A nanobody against the TrpR-like protein YerC/YecD

The binder covers a mostly helical surface of the bacterial TrpR-like protein YerC/YecD, where aromatic side chains lie among lysines, arginines and glutamates. Every structure and binding effect described here comes from prediction, not measurement.

Target sequence: MRKSQNQLNVSFKRQIEKTLAQAIADFNNLKEVNNFLKDFLTETEYEIFAKRLAVAYWLKKGRSYQNIKQNIKVSSATIAEVKQVMQKEGFKLALKKVEAEEWSNQWAERIMKFRKRIK

Starting nanobody: QVQLVESGGGLVQPGGSLRLSCAASGRELENVAILAMAWFRQAPGQGLEAVATINLLLIETYYADSVKGRFTISRDNSKNTLYLQMNSLRAEDTAVYYCAALARGRKISIYWGQGTLVTVSS

The predicted pose of the binder on its target:
Amino acid sequence: MRKSQNQLNVSFKRQIEKTLAQAIADFNNLKEVNNFLKDFLTETEYEIFAKRLAVAYWLKKGRSYQNIKQNIKVSSATIAEVKQVMQKEGFKLALKKVEAEEWSNQWAERIMKFRKRIK
Amino acid sequence: QVQLVESGGGLVQPGGSLRLSCAASGRELENVAILAMAWFRQAPGQGLEAVATINLLLIETYYADSVKGRFTISRDNSKNTLYLQMNSLRAEDTAVYYCAALARGRKISIYWGQGTLVTVSS
């Protein structure tokens, strides 16, 4: 059983993919990017993309599969897939942006003092 | 810019309770992602002390030893409002309490509220 492939010419496919990437790169602030994601993606597509990034971040922080499933509401298969792809260069760049910008040096020092006293 | 406004402070007797609120608002709120929020306090003649923090990306909380078991940090799931439930208050909890937010826009910024006074006295 086969279904026909609805694929573009390789050169044209690469052109429209690069055009999308360039449009994203040209946004100036979070408001513009947020509006783009909300309007350009379906609700389901946006949720899938957001969850993929969150799963990768929680995995990098050492959270268990069970903890991730309960909080992010994804399957074990999804977590395993993300774990395999999160080592790719583009994924690492996204994670670096999330992690490096999360804590300023000043806040990180104060929060590290509190980590030893988790309730 | 993002504005943080604290409320719920006041005078309370030892052993009493208060609930502090911190509402985030402002035109730039849609241009930043709030990554973490915290309560800090400053007692008369003392430096700033971190009281409780919440990491919104990992859903983690941390408390100073002096308040552990008595204070609870939380936020409304659907709102940009942070809470501090303070139980079993002691005279040494007397301070101005500040809400703070760590936010990411084009850069990492820290926003502070004006503070709300909590006085624990007989």

Residues are numbered sequentially along each chain, not by an antibody scheme. Each mutant is made from the working design, the best so far, and compared with it.

Problem: How does binding shift, if at all, with N31L, L58F and I110V?

Solution: Predicted binding shifts downward. Originally, binder Asn31 hydrogen-bonds to the backbone of target Lys31, Leu58 in CDR2 lies against target Tyr57, Trp58 and Lys61, and binder Ile110 grazes target Gln106. The mutant cannot be placed reliably, so contacts offer no explanation.

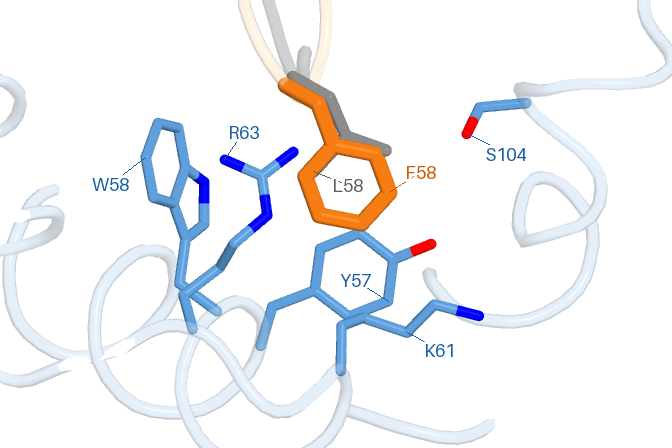
L58F near target Tyr57, Trp58 and Lys61, with the old side chain gray, the new one orange and target residues blue. Here and below, any dashes link polar atoms that lie close in one sampled model; the discussion ignores those that don't recur across predictions.

Problem: How does the mutant with N31S, I59L and E60D bind?

Solution: It is predicted to bind about as before and is not kept. Binder Leu59 preserves packing with target Trp58, and Asp60 the salt bridge to target Arg63. The pose shifts, and target Lys31 loses its hydrogen bond to binder position 31 and its salt bridge to binder Glu30. New packing elsewhere may compensate.

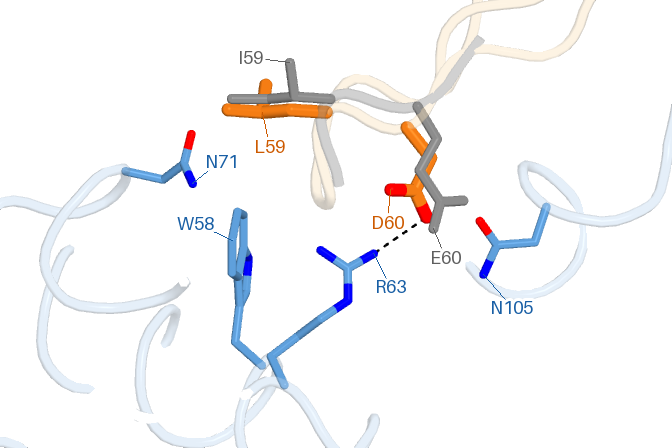
I59L and E60D near target Trp58 and Arg63.

Problem: Do L57Y, Y62V and S109E bring a gain or a loss of affinity?

Solution: A gain is predicted, and this becomes the working design. Like the leucine, binder Tyr57 meets target Tyr57, but in a shifted pose it also reaches target Ala54 and Val98 and hydrogen-bonds to the Ala54 backbone. Binder positions 62 and 109 make no lasting contact, so the larger ring is the likeliest cause, though it is not tested alone.

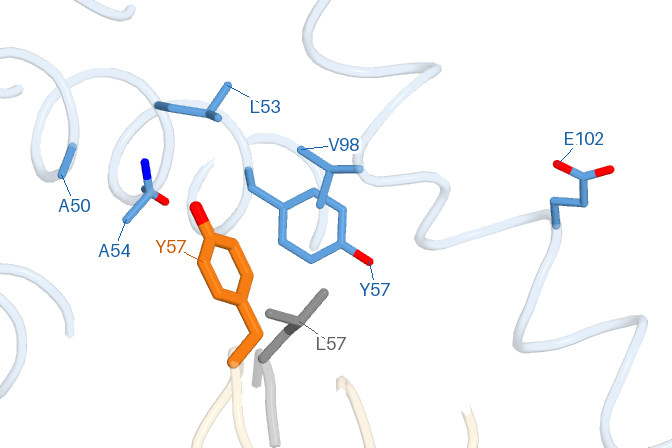
L57Y among target Ala54, Tyr57 and Val98.

Problem: What do L58D, L102I and R106N do to complex formation?

Solution: It is predicted to be disfavoured. Binder Asp58 trades packing against target Lys61 for a salt bridge. In CDR3, Ile102 keeps target Trp107 but loses Trp103, and Asn106 drops a faint contact with target Asn28. The charge pair may not repay the lost nonpolar contact.

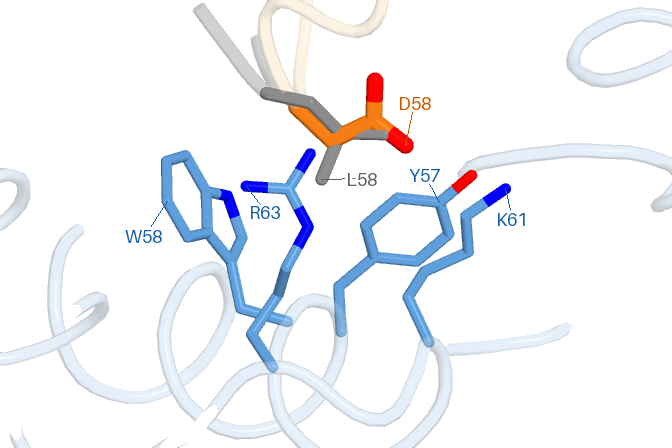
L58D beside target Tyr57, Trp58 and Lys61.

Problem: Does binding shift with A33L and E60D?

Solution: It shifts upward in the prediction, and both substitutions are kept. Binder Glu60 only grazes target Arg63 in the preceding design, whereas the shorter Asp60 forms a salt bridge. Binder Leu33, like alanine, merely brushes target Leu30, while binder Ile110 gains packing with target Trp107. The bridge plausibly helps, although the earlier mutant containing E60D shows no gain.

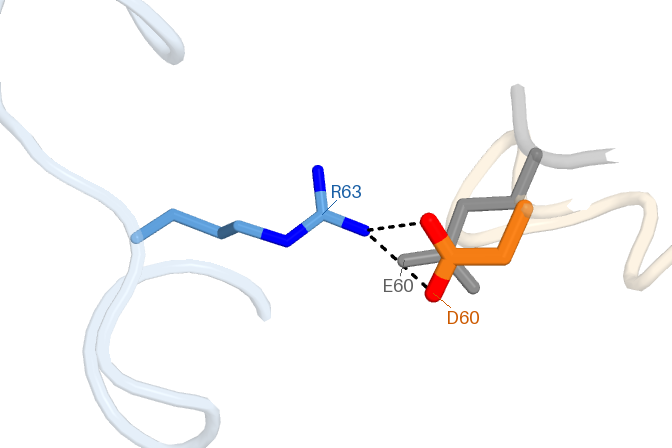
E60D beside target Arg63.

Problem: How does the mutant with E30D, N31F and I59L compare?

Solution: It is predicted to bind more tightly, and all three are carried forward. In CDR1, Phe31 rests against target Asn29 and Lys31, which asparagine only skims. Binder Asp30 exchanges a salt bridge to target Lys31 for a hydrogen bond between backbones, and position 59 stays on target Trp58. A closer CDR1 fit, helped by the broad ring, may explain the gain.

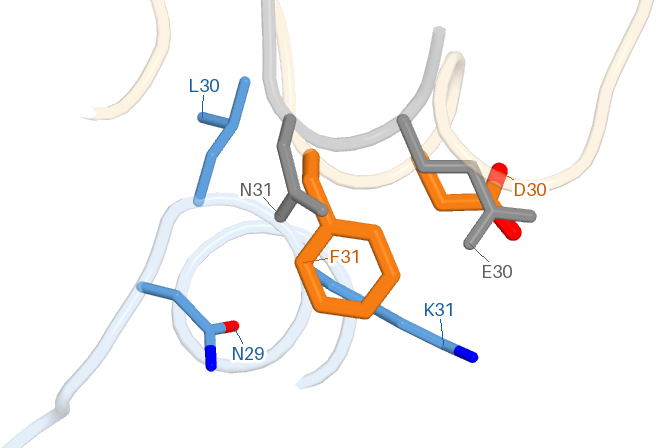
N31F and E30D near target Asn29, Leu30 and Lys31.

Problem: Is affinity gained or lost with L33V and I110D?

Solution: Neither; predicted affinity is roughly conserved, and the working design stands. Binder Asp110 leaves target Trp107 for a salt bridge with target Arg110, and binder Val33 settles against target Leu30, while binder Asp30 loses its backbone hydrogen bond. These changes seem to cancel.

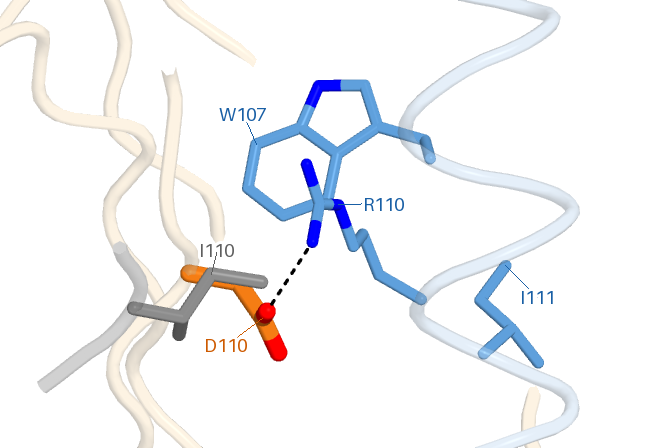
I110D near target Trp107 and Arg110.

Problem: How do L58I and R104L affect complex formation?

Solution: It is expected to be disfavoured. Binder Ile58 retains all of leucine's partners, and binder position 104 loses only a glancing contact with target Ala100. Isoleucine branches nearer the backbone and may fit less comfortably, but the contacts do not explain the result.

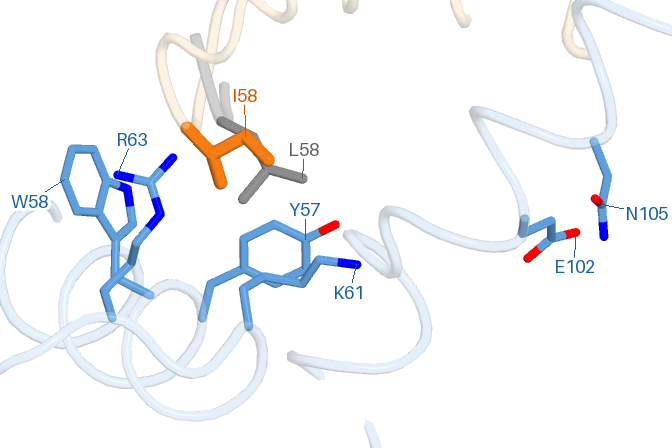
L58I beside target Tyr57, Trp58 and Lys61.

Problem: Which way, if any, does binding move with Y57F, K107S and I110D?

Solution: Computed binding hardly moves, and the mutant is set aside. Binder Phe57 holds target Ala54 and Tyr57 but loses Val98 and the hydroxyl's hydrogen bond. Binder position 107 stays out of contact. In a shifted pose, binder positions 102 and 110 leave target Trp107 as binder Thr53 arrives. The hydroxyl may be dispensable, though new contacts could mask its loss.

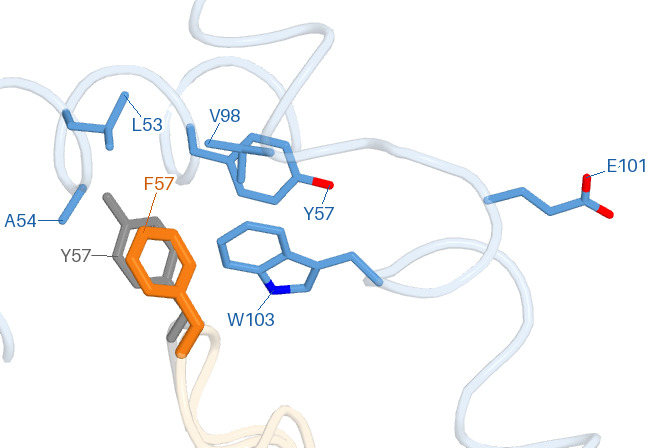
Y57F among target Ala54, Tyr57 and Val98.

Problem: How well does the mutant with D30E, Y57L and I108L bind?

Solution: It is predicted to bind more weakly. Binder Leu57 still meets target Tyr57 but loses Ala54 and Val98, hydrogen bond included. Binder Glu30 swaps the backbone bond with target Lys31 for a salt bridge, and position 108 remains on target Trp103. The missing ring is the likeliest cause.

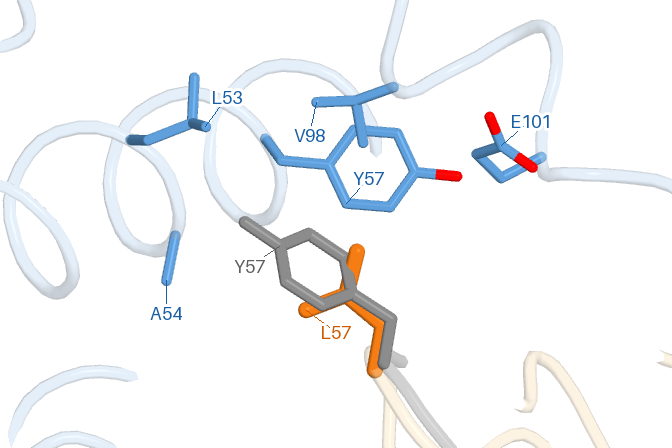
Y57L among target Ala54, Tyr57 and Val98.

Problem: Do Y57W and L58K raise or lower affinity?

Solution: They lower predicted affinity greatly. Binder Trp57 lacks tyrosine's hydrogen bond to target Ala54 and its contact with Val98. Binder Lys58 loses packing with target Trp58 and Lys61, and brings positive charge near target Lys61 and Arg63. Excess bulk and repulsion may both contribute.

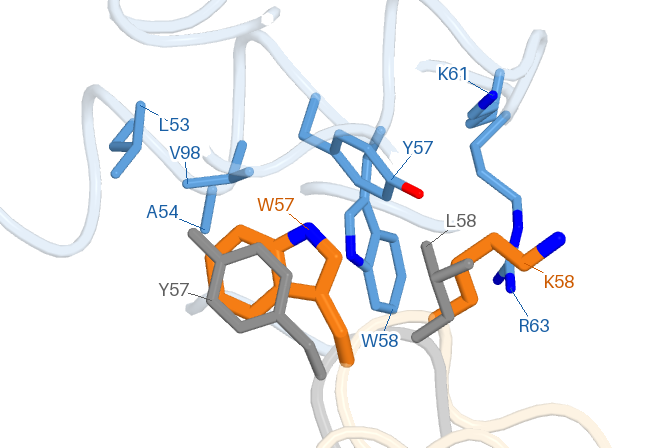
Y57W and L58K near target Ala54, Trp58, Lys61 and Arg63.

Problem: What happens to complex formation with F31Y, L58N and A100L?

Solution: It is predicted to be strongly disfavoured. Binder Tyr31 keeps phenylalanine's contacts, but the polar Asn58 loses target Lys61. Binder Leu100 meets target Ile111 in place of Trp107, suggesting that the space alanine occupies suits a small side chain. The effects cannot be separated.

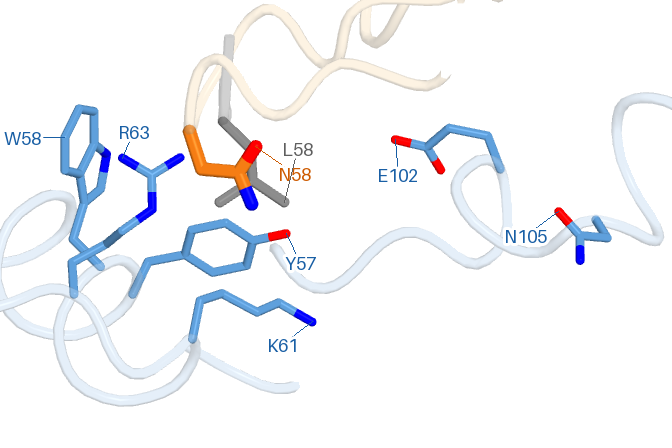
L58N beside target Tyr57, Trp58 and Lys61.

Problem: How does binding respond to F31D, Y57L and I110D?

Solution: Modelled binding shifts downward. Binder Asp31 loses target Asn29, binder Leu57 loses target Ala54 and Val98, and binder Asp30 leaves target Lys31 as the pose moves. The salt bridge from binder Asp110 to target Arg110 apparently cannot offset losses in two loops.

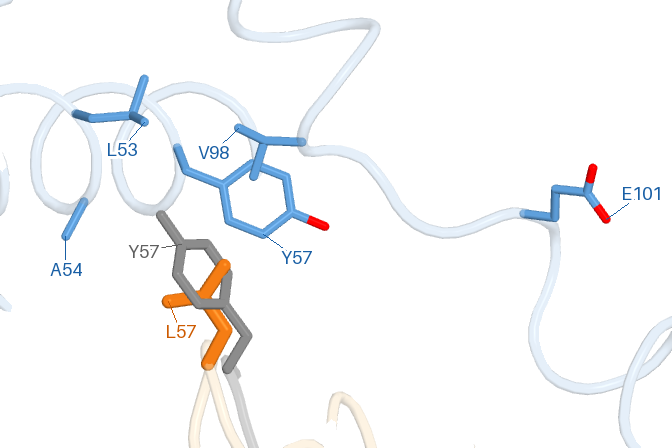
Y57L near target Leu53, Ala54 and Val98.

Problem: How does the mutant with L33A and Y57L bind beside the working design?

Solution: It is expected to bind more weakly. Both substitutions restore starting residues. Binder Ala33 gives up only a faint touch on target Glu101, whereas Leu57 again loses target Ala54 and Val98, which points to binder position 57.

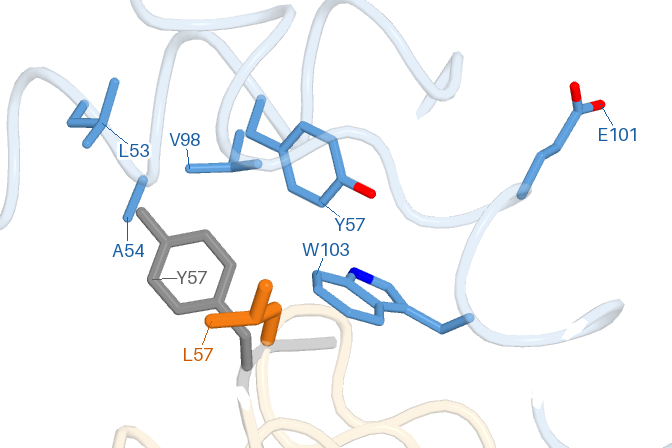
Y57L near target Ala54, Val98 and Glu101.

Problem: Does the mutant with N55Q and L102V gain or lose affinity?

Solution: Neither; computed affinity is about the same, and the working design stays. The longer binder Gln55 loses asparagine's hydrogen bond to target Asn105. Binder Leu102 covers target Trp103, Ser104 and Trp107, while the smaller valine only skims Trp107 and Ile111. The contacts do not explain why this costs so little.

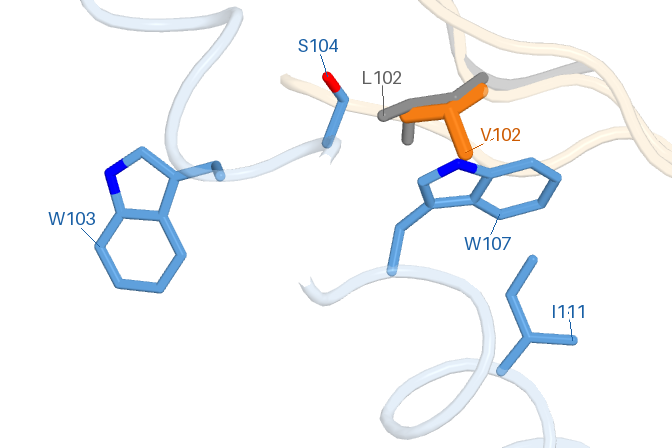
L102V near target Trp103, Ser104 and Trp107.

Problem: What is the effect of F31S and Y57L on complex formation?

Solution: It is predicted to be disfavoured. The small binder Ser31 gives up phenylalanine's packing, neighbouring Asp30 lets go of target Lys31, and binder Leu57 falls short of target Ala54 and Val98. Removing both rings probably loosens both patches.

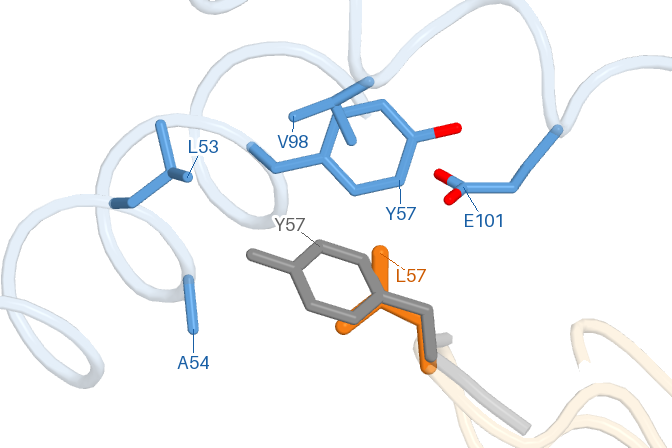
Y57L beside target Ala54, Tyr57 and Val98.

The best design overall carries E30D, N31F, A33L, L57Y, I59L, E60D, Y62V and S109E. It is predicted to bind far better than the start, with moderate confidence in the modelled interface.

Final sequence: QVQLVESGGGLVQPGGSLRLSCAASGRELDFVLILAMAWFRQAPGQGLEAVATINLYLLDTVYADSVKGRFTISRDNSKNTLYLQMNSLRAEDTAVYYCAALARGRKIEIYWGQGTLVTVSS

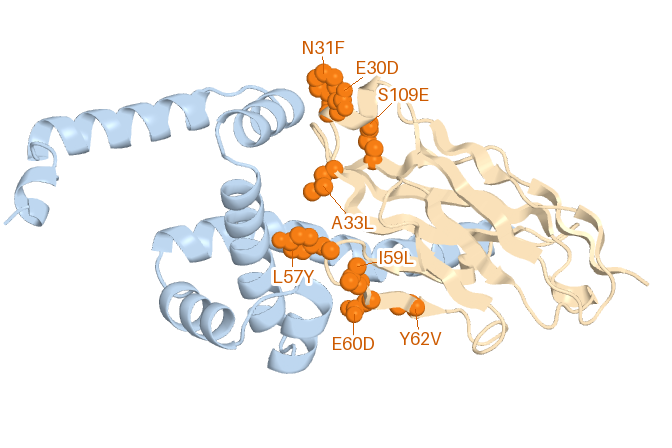
The whole final complex, with the target pale blue, the binder pale orange and side chains that differ from the start as orange spheres.

The predictions favour a CDR2 with tyrosine at 57, reaching target Ala54, Tyr57 and Val98; phenylalanine appears tolerable. They favour leucine at 58, against target Tyr57, Trp58 and Lys61, followed by an aliphatic residue at 59 on target Trp58 and aspartate at 60 facing target Arg63. In CDR1, they favour Asp30 with Phe31 against target Asn29 and Lys31. Nonpolar binder residues, including Phe40, Ala100, Leu102 and Ile108, cover the patch around target Trp103 and Trp107, although binder positions 102 and 110 allow some variation.

The choices to avoid in the binder are leucine at 57 and replacements for Leu58, since every mutant introducing one has weaker predicted binding. Tryptophan at 57, leucine at 100 and loss of the ring at 31 are also suspect, but less certainly, because each comes with one of those two changes.